Variants of an antibody Fv against a Campylobacterales DUF1104 protein

The starting design was an antibody Fv modelled against a DUF1104 domain-containing protein from Campylobacterales. All structures, and the effect of every swap, were computed rather than measured.

Target sequence: MKIIIAFLLACTISFAKTDYSEMSTQELIAIMGYVKKSEENKFNNELRSRIPTMNEKEKKEYLKNKKKQNK

Starting design: VH: QVQLVQSGAEVKKPGASVKVSCKASGYTFTDNYIHWVRQAPGQGLEWMGYIDPNSGDTSYHQNFKDRVTMTRDTSISTAYMELSRLRSDDTAVYYCARSYSKEVAKFLFDIWGQGTTVTVSS VL: DIVMSQSPSSLSASVGDRVTITCKSSQSLYDSEWDLEMLAWYQQKPGKSPKLLIYWADVLHSGVPDRFSGSGSGTDFTLTISSLQPEDFATYYCQQMYSGATFGQGTKLEIK

This is the structural model for those sequences.
Amino acid sequence: MKIIIAFLLACTISFAKTDYSEMSTQELIAIMGYVKKSEENKFNNELRSRIPTMNEKEKKEYLKNKKKQNK
Amino acid sequence: QVQLVQSGAEVKKPGASVKVSCKASGYTFTDNYIHWVRQAPGQGLEWMGYIDPNSGDTSYHQNFKDRVTMTRDTSISTAYMELSRLRSDDTAVYYCARSYSKEVAKFLFDIWGQGTTVTVSS
Amino acid sequence: DIVMSQSPSSLSASVGDRVTITCKSSQSLYDSEWDLEMLAWYQQKPGKSPKLLIYWADVLHSGVPDRFSGSGSGTDFTLTISSLQPEDFATYYCQQMYSGATFGQGTKLEIK
């Protein structure tokens, strides 16, 4: 279910320009690894700016998804 | 608008104490740490310590631990730094700065007060 | 304390120039839990408080122009201004965020 939701979010983002600053931290974490290469710097800058206020659930998901991207 | 507003300039004699205030507005005061950083004339920045406004817990740099006291009053969203037994080389601008409680951002100073000039002269 | 060394101590440059300032720490600033470099950059103009530019070595703070960028890892870090503007003439400080806070001695950037 989470994989299908993340795929649908990524497809929506591909069709329109995205203002990542309007997305929730959970939504940003959900699309890690699905953002176009041309958008990666802007996306990562916004996502990492959320780290100081992440809760424990968000921290776990972020680190899990970051490990996936590194492998 | 997030803001830290500090008390006005102070002129002190050696051996006296100074207490600088730092009033926070535009955010929940107890959510973030308050640090104190000083800058002597023509010099760089020197970190002095922090207070967690939620608990009142403090951590002081070793150079100041014997002479500095950091406190807060949560009812008026204000942090204080008191430096005792002043010497002429304590002449500096004293800044308060906000950071986050999360360890990876505990020393990330995203908002600074305007600074308070303390002059210590005989 | 972790010692932070900046270079150069000062430089003169013209509007439109590309400028690079370096910062070295006496030990690694890498946080393995978060995979972050615990390094920040600040700008300070005379009579003003410092202003955060960049944190975790390469994250641009909100409202900072994208001509500013940071890079580096471990003990060696760089702040780059790609095309100097008149408002960029200031003193720049690196700061380690790893254990306490220690600032570099500053780099004064002056108009030529």
């Amino acid at each position: 279910m989470k994989i299908i939701i993340a795929f649908l979010l990524a497809c929506t983002i591909s069709f329109a320009k995205t203002d990542y600053s309007e997305m929730s931290t959970q939504e940003l974490i959900a699309i890690m690894g699905y953002v176009k290469k041309s958008e990666e710097n802007k996306f990562n800058n916004e996502l990492r700016s959320r780290i100081p206020t992440m809760n424990e659930k968000e921290k776990k998901e972020y680190l899990k998804n970051k490990k996936k991207q590194n492998k | 608008q997030v803001q830290l507003v500090q008390s006005g300039a102070e002129v002190k004699k050696p051996g006296a104490s100074v207490k600088v205030s730092c009033k926070a507005s535009g955010y929940t005061f107890t959510d973030n740490y308050i640090h104190w950083v000083r800058q002597a004339p023509g010099q760089g920045l020197e970190w002095m310590g922090y207070i967690d406004p939620n608990s009142g817990d403090t951590s002081y740099h070793q150079n100041f631990k014997d002479r500095v006291t950091m406190t807060r009053d949560t009812s008026i969203s204000t942090a204080y730094m008191e430096l005792s037994r002043l010497r002429s080389d304590d002449t500096a601008v004293y800044y308060c700065a906000r950071s986050y409680s999360k360890e990876v951002a505990k020393f990330l100073f995203d908002i600074w007060g305007q600074g308070t000039t303390v002059t210590v002269s005989s | 304390d972790i010692v932070m060394s900046q270079s150069p101590s000062s430089l003169s440059a013209s509007v439109g120039d590309r400028v690079t300032i370096t910062c070295k720490s006496s030990q690694s600033l890498y946080d393995s839990e978060w995979d972050l470099e615990m390094l920040a950059w600040y700008q300070q103009k005379p009579g003003k408080s410092p202003k955060l530019l960049i944190y975790w070595a390469d994250v641009l703070h909100s409202g900072v122009p994208d001509r500013f960028s940071g890079s580096g890892s471990g003990t060696d870090f760089t702040l780059t201004i790609s095309s100097l503007q008149p408002e960029d003439f200031a003193t720049y400080y690196c700061q380690q965020m790893y254990s306490g806070a220690t600032f570099g001695q500053g780099t004064k950037l002056e108009i030529k």

Numbering is sequential along each chain and follows no antibody scheme. Binder residues are marked VH or VL, and unmarked residues belong to the target.

The Fv sat on a mostly helical stretch of the target, interrupted by a loop at P52 and T53. From CDR-H3, VH Y100, VH K102 and VH A105 gathered around P52. In CDR-L1, VL W34 lay against I51, M54, K59, Y62 and L63, flanked by salt bridges from VL E33 to K59 and from VL D35 to K66. In CDR-L2, VL W56 covered I51 and P52, VL D58 and VL V59 met R48, and the backbone of VL L60 hydrogen-bonded to N45.

Round 1 tried VL E33Y, and the predicted effect was unfavorable. The glutamate had paired with the positive charge of K59, which a neutral tyrosine cannot do, and the variant could not be placed reliably on the target. The lost charge pair was a plausible cause. The starting design remained the running best.

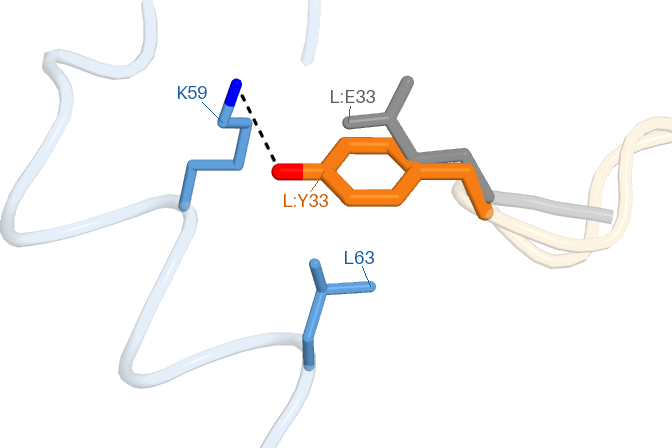
VL E33Y beside target K59 and L63, with the old side chain in gray, the new one in orange and the target's residues in blue. In every panel, a dashed line is a polar contact in that particular model; some don't hold up in repeat predictions, and the text doesn't count them.

Round 2 combined VL E33N with VL Y55R, and the modelled interaction was weakened. Asparagine also removed the charge facing K59, while arginine replaced a framework tyrosine that had only grazed S49. No dependable arrangement of the complex emerged, and the effects of the two swaps could not be separated.

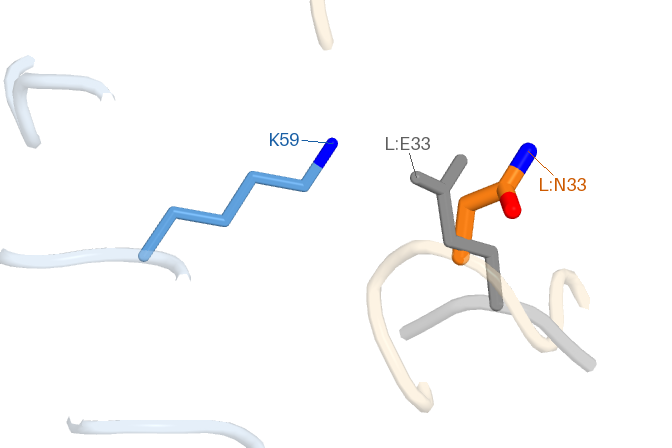
VL E33N with target K59.

The round 3 variant, VH V104D with VL Y55V, was predicted to bind less strongly. Both original residues had made only glancing contact, the valine with I51 and the tyrosine with S49. A carboxylate beside nonpolar I51 may have been costly, as may the loss of the aromatic ring, but the variant's position was too uncertain to tell.

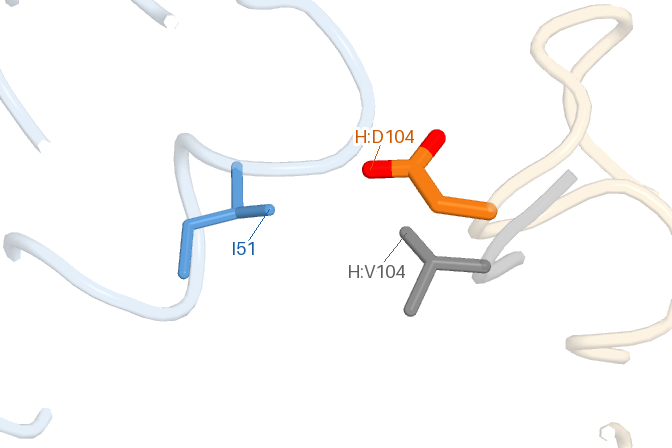
VH V104D with target I51.

Round 4 tested VH K102E, which was computed to be unfavorable. The lysine had rested against I51 and P52 and hydrogen-bonded to the backbone of M54. A glutamate side chain is shorter and cannot donate such a bond, which may explain the result, although there was no trustworthy structure in which to check.

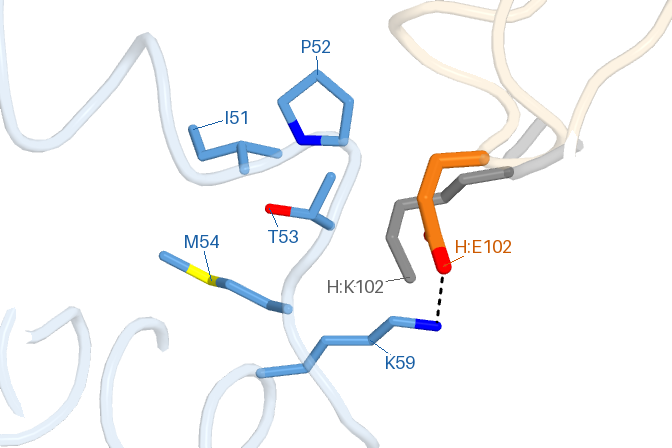
VH K102E among target I51, P52, T53, M54 and K59.

In round 5, with VH K102L and VL E33Y together, the predicted interaction was weakened. Leucine kept a nonpolar surface but offered no hydrogen bond to M54, and tyrosine again removed the charge opposite K59. The binding mode was unresolved. Since VL E33Y had already fared worse alone, this said little about the leucine.

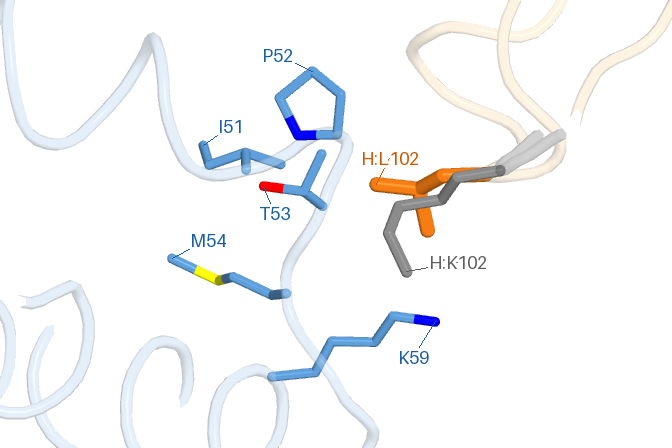
VH K102L among target I51, P52, T53, M54 and K59.

Round 6 paired VH F107L with VL S99N, giving a variant expected to bind less strongly. These positions, in CDR-H3 and CDR-L3, had made no consistent contact with the target, and the variant had no well-defined placement. The contacts did not explain the loss.

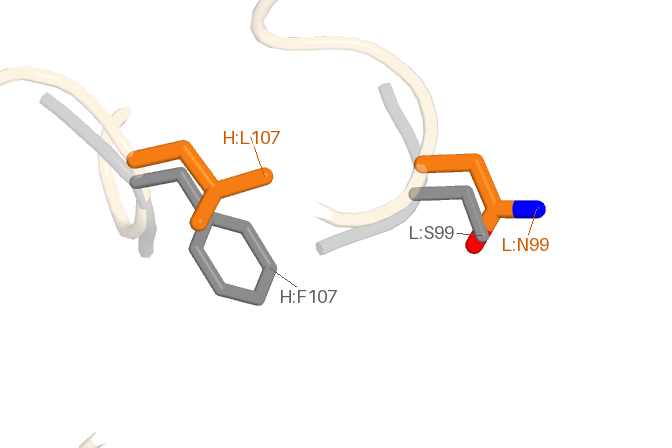
VH F107L and VL S99N, with no target residue close enough to be drawn.

Round 7 took VH F107L alone, and the prediction was unfavorable. This swap was enough to leave the docking uncertain, even though the phenylalanine had not engaged the target directly. Its ring may have supported CDR-H3 from within the Fv.

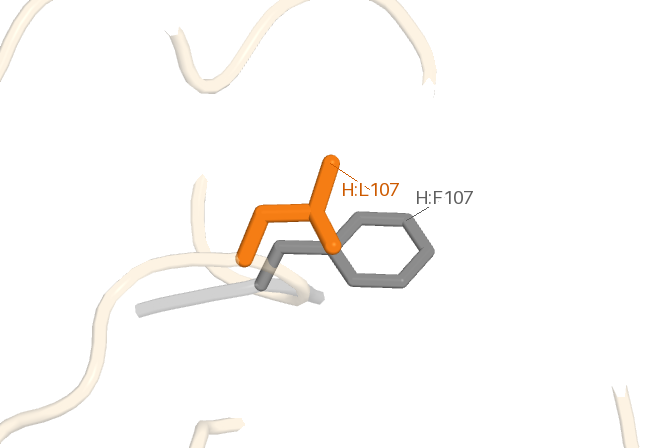
VH F107L, with no target residue near enough to show.

In the VH A105Y variant of round 8, the computed interaction was weakened. The alanine's methyl group had sat against P52, and with tyrosine the Fv found no convincing fit. The space beside the proline was probably too tight for a large ring. The starting design was still the running best.

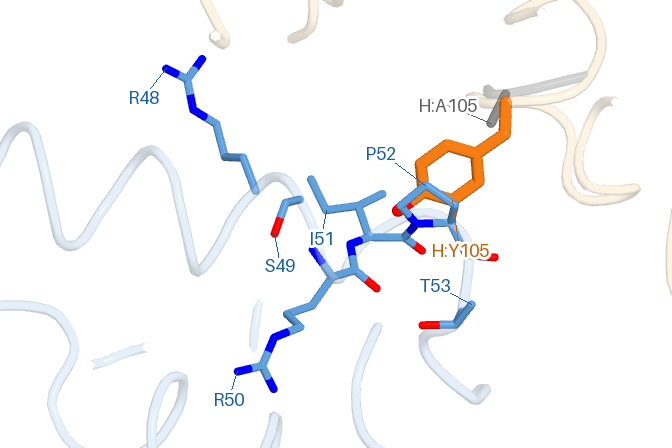
VH A105Y laid onto the earlier design's pose, with target R48, S49, R50, I51, P52 and T53.

The round 9 variant, VH E103D, was predicted to bind more strongly and became the running best. The glutamate had held no lasting contact, whereas the shorter aspartate lay against K59 and formed a salt bridge with it, despite the nearby negative charge of E56. Elsewhere, VH S101 met P52, VL L36 met R48, and the backbone of VL W34 hydrogen-bonded to Y62, while VH K102 let go of I51, P52 and M54. Because the charge was unchanged, the gain seemed to come from where the shorter side chain held it and from the accompanying rearrangement.

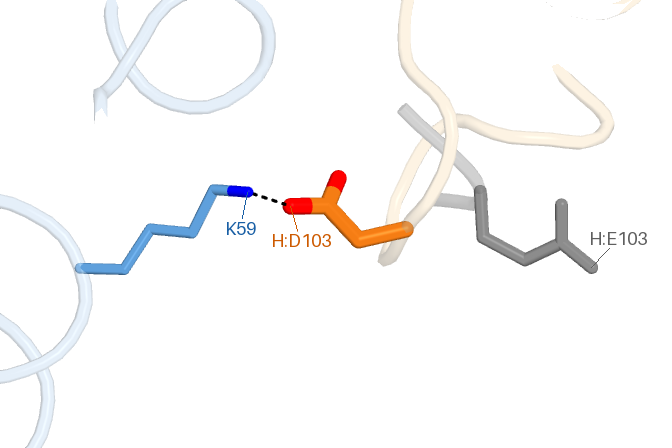
VH E103D with target K59.

Round 10 added VL D31N and VL V59I, and the predicted effect was strongly favorable. Both were carried forward. VL position 31 had no stable target contact before or after. At VL position 59, valine had by now been touching R48 and S49, and isoleucine, one carbon larger, reached N45 as well. VL E33 also settled against L63 and VH D103 was no longer close to E56, though VL Y55 lost a hydrogen bond to the S49 backbone. Fuller packing along the helix was a reasonable explanation, but neither swap was tested alone.

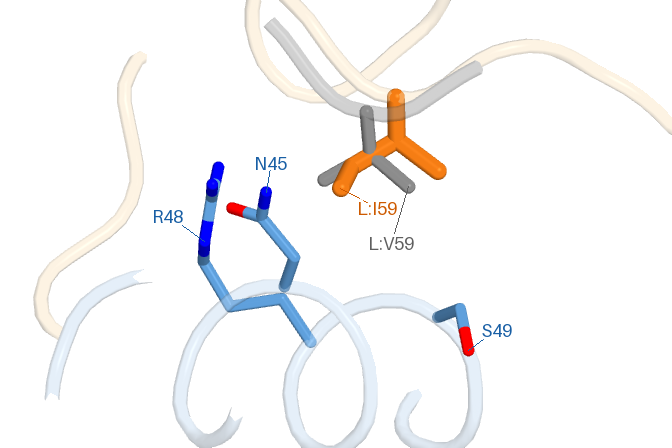
VL V59I with target N45, R48 and S49.

With VH S101G in round 11, the modelled interaction was strengthened, and this became the running best. Serine and glycine both only brushed P52, so the benefit was probably indirect. VL Y55 regained its hydrogen bond to the S49 backbone and closed onto P52, although VH D103 was again near E56. Glycine's small size and flexible backbone may have let the neighboring residues seat better.

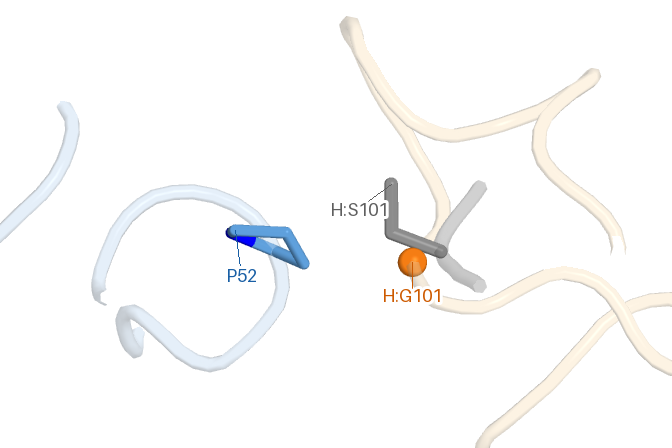
VH S101G with target P52.

The round 12 variant, VH G101Y, was expected to bind far less strongly. The tyrosine found no steady partner on the target. VH K102 recovered its hydrogen bond to M54, but VH D103 left the vicinity of E56 and lost its salt bridge to K59, and VL W34 lost its backbone bond to Y62. Glycine, serine and tyrosine thus ranked from smallest to largest, suggesting that bulk here displaced the loop. The glycine was kept.

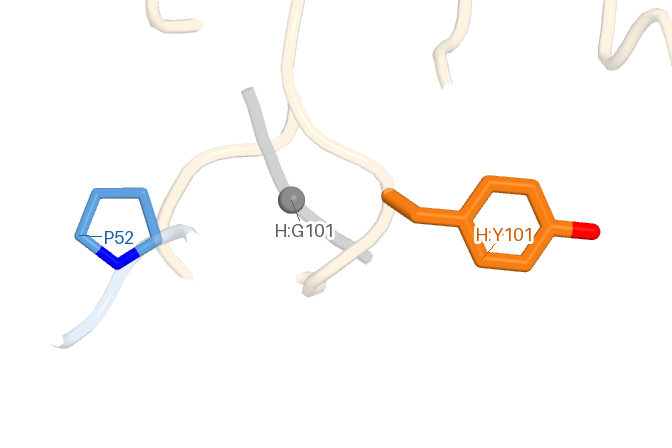
VH G101Y with target P52.

Round 13 tried VL Y55D, which was unfavorable in the prediction and was not kept. In the running best, this framework tyrosine lay across S49 and P52 and hydrogen-bonded to the S49 backbone. Aspartate maintained none of this, and neighboring VL W56 lost its backbone hydrogen bond to R48. The site appeared to need the reach and flat surface of the ring.

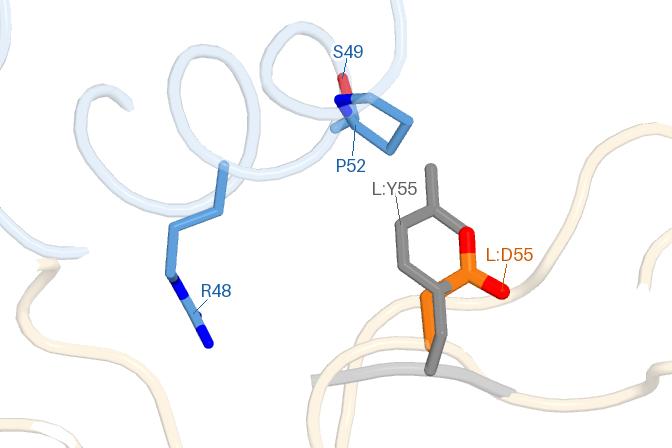
VL Y55D with target R48, S49 and P52.

In the VH L108I variant of round 14, the computed interaction was greatly weakened, so the leucine stayed. Neither residue made sustained contact with the target. Even so, VL Y55 lost its packing and hydrogen bond at S49 and VL E33 came off L63, while VL W56 gained contact with I51. Isoleucine branches closer to the backbone than leucine, which may have shifted how CDR-H3 sat against VL.

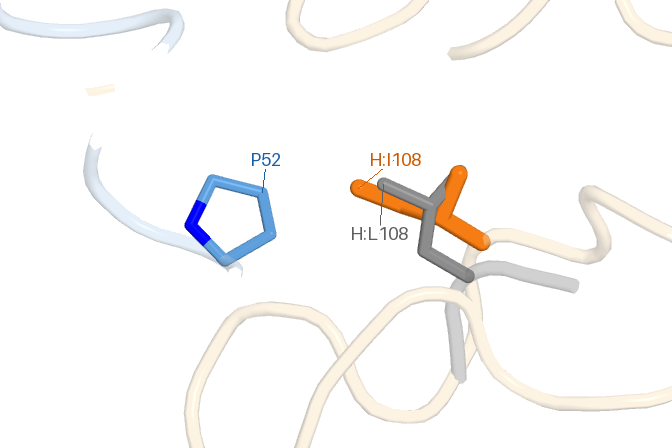
VH L108I with target P52.

The round 15 variant, VL E33L, was predicted to bind about as strongly, and the running best was unchanged. The glutamate now rested on L63 without its original salt bridge, and leucine made the same contact. This contrasted with rounds 1 and 2, perhaps because VH D103 had since taken over K59 and made the charge at VL position 33 dispensable.

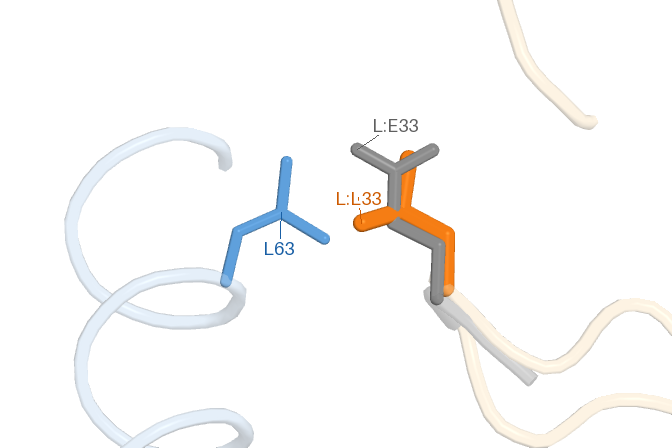
VL E33L with target L63.

Round 16 combined VH D103R with VH L108F, and the predicted effect was strongly unfavorable. Arginine put a positive charge where aspartate had paired with K59, and phenylalanine enlarged a noncontacting position already sensitive to shape. The complex could not be modelled with any certainty. Either swap could have been responsible, and neither was kept.

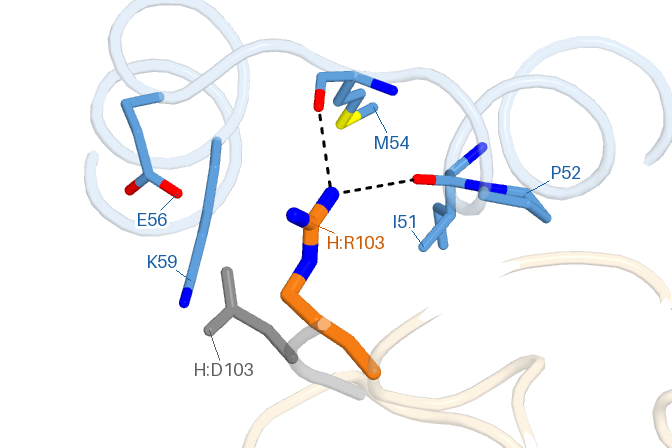
VH D103R among target I51, P52, M54, E56 and K59.

The best design overall was that of round 11, carrying VH S101G, VH E103D, VL D31N and VL V59I. It ranked far above the start, and its interface was predicted with confidence.

Final design: VH: QVQLVQSGAEVKKPGASVKVSCKASGYTFTDNYIHWVRQAPGQGLEWMGYIDPNSGDTSYHQNFKDRVTMTRDTSISTAYMELSRLRSDDTAVYYCARSYGKDVAKFLFDIWGQGTTVTVSS VL: DIVMSQSPSSLSASVGDRVTITCKSSQSLYNSEWDLEMLAWYQQKPGKSPKLLIYWADILHSGVPDRFSGSGSGTDFTLTISSLQPEDFATYYCQQMYSGATFGQGTKLEIK

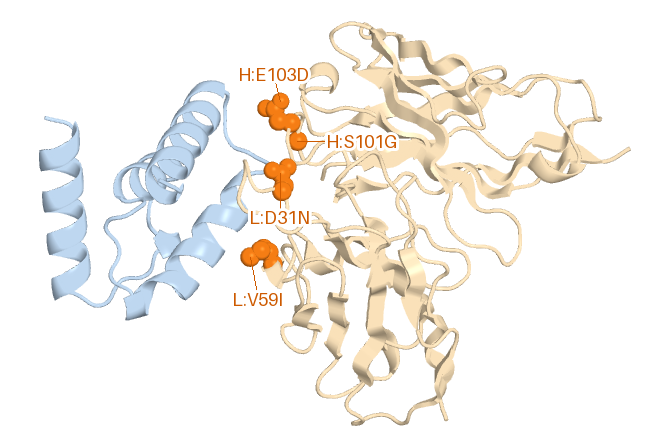
The whole final complex, with the target in pale blue, the binder in pale orange and the side chains that differ from the start as orange spheres.

Taken together, the predictions favored a binder that met this target's basic residues with acids and covered the surface between them with aromatic and aliphatic side chains. Aspartate at VH 103 served K59 better than glutamate did. Tyrosine at VL 55 suited S49 and P52, and isoleucine at VL 59, introduced alongside VL D31N, spanned N45, R48 and S49. Several other residues carried the modelled interface but were never varied: VL D35 paired with K66 and VL D58 with R48, VL W34 lay on I51, K59, Y62 and L63, VL L36 and VL W56 lay along R48, and VH Y100 rested on P52.

In CDR-H3, the predictions preferred small residues near P52, namely glycine at VH 101 and alanine at VH 105, and favored keeping VH F107 and VH L108. VL position 33 accepted leucine in a design where K59 had another acidic partner. The changes they argued against were adding bulky rings at those small positions, leaving K59 without an acid, replacing the VL Y55 ring with a short side chain, and making even conservative swaps in the hydrophobic residues that appeared to support CDR-H3.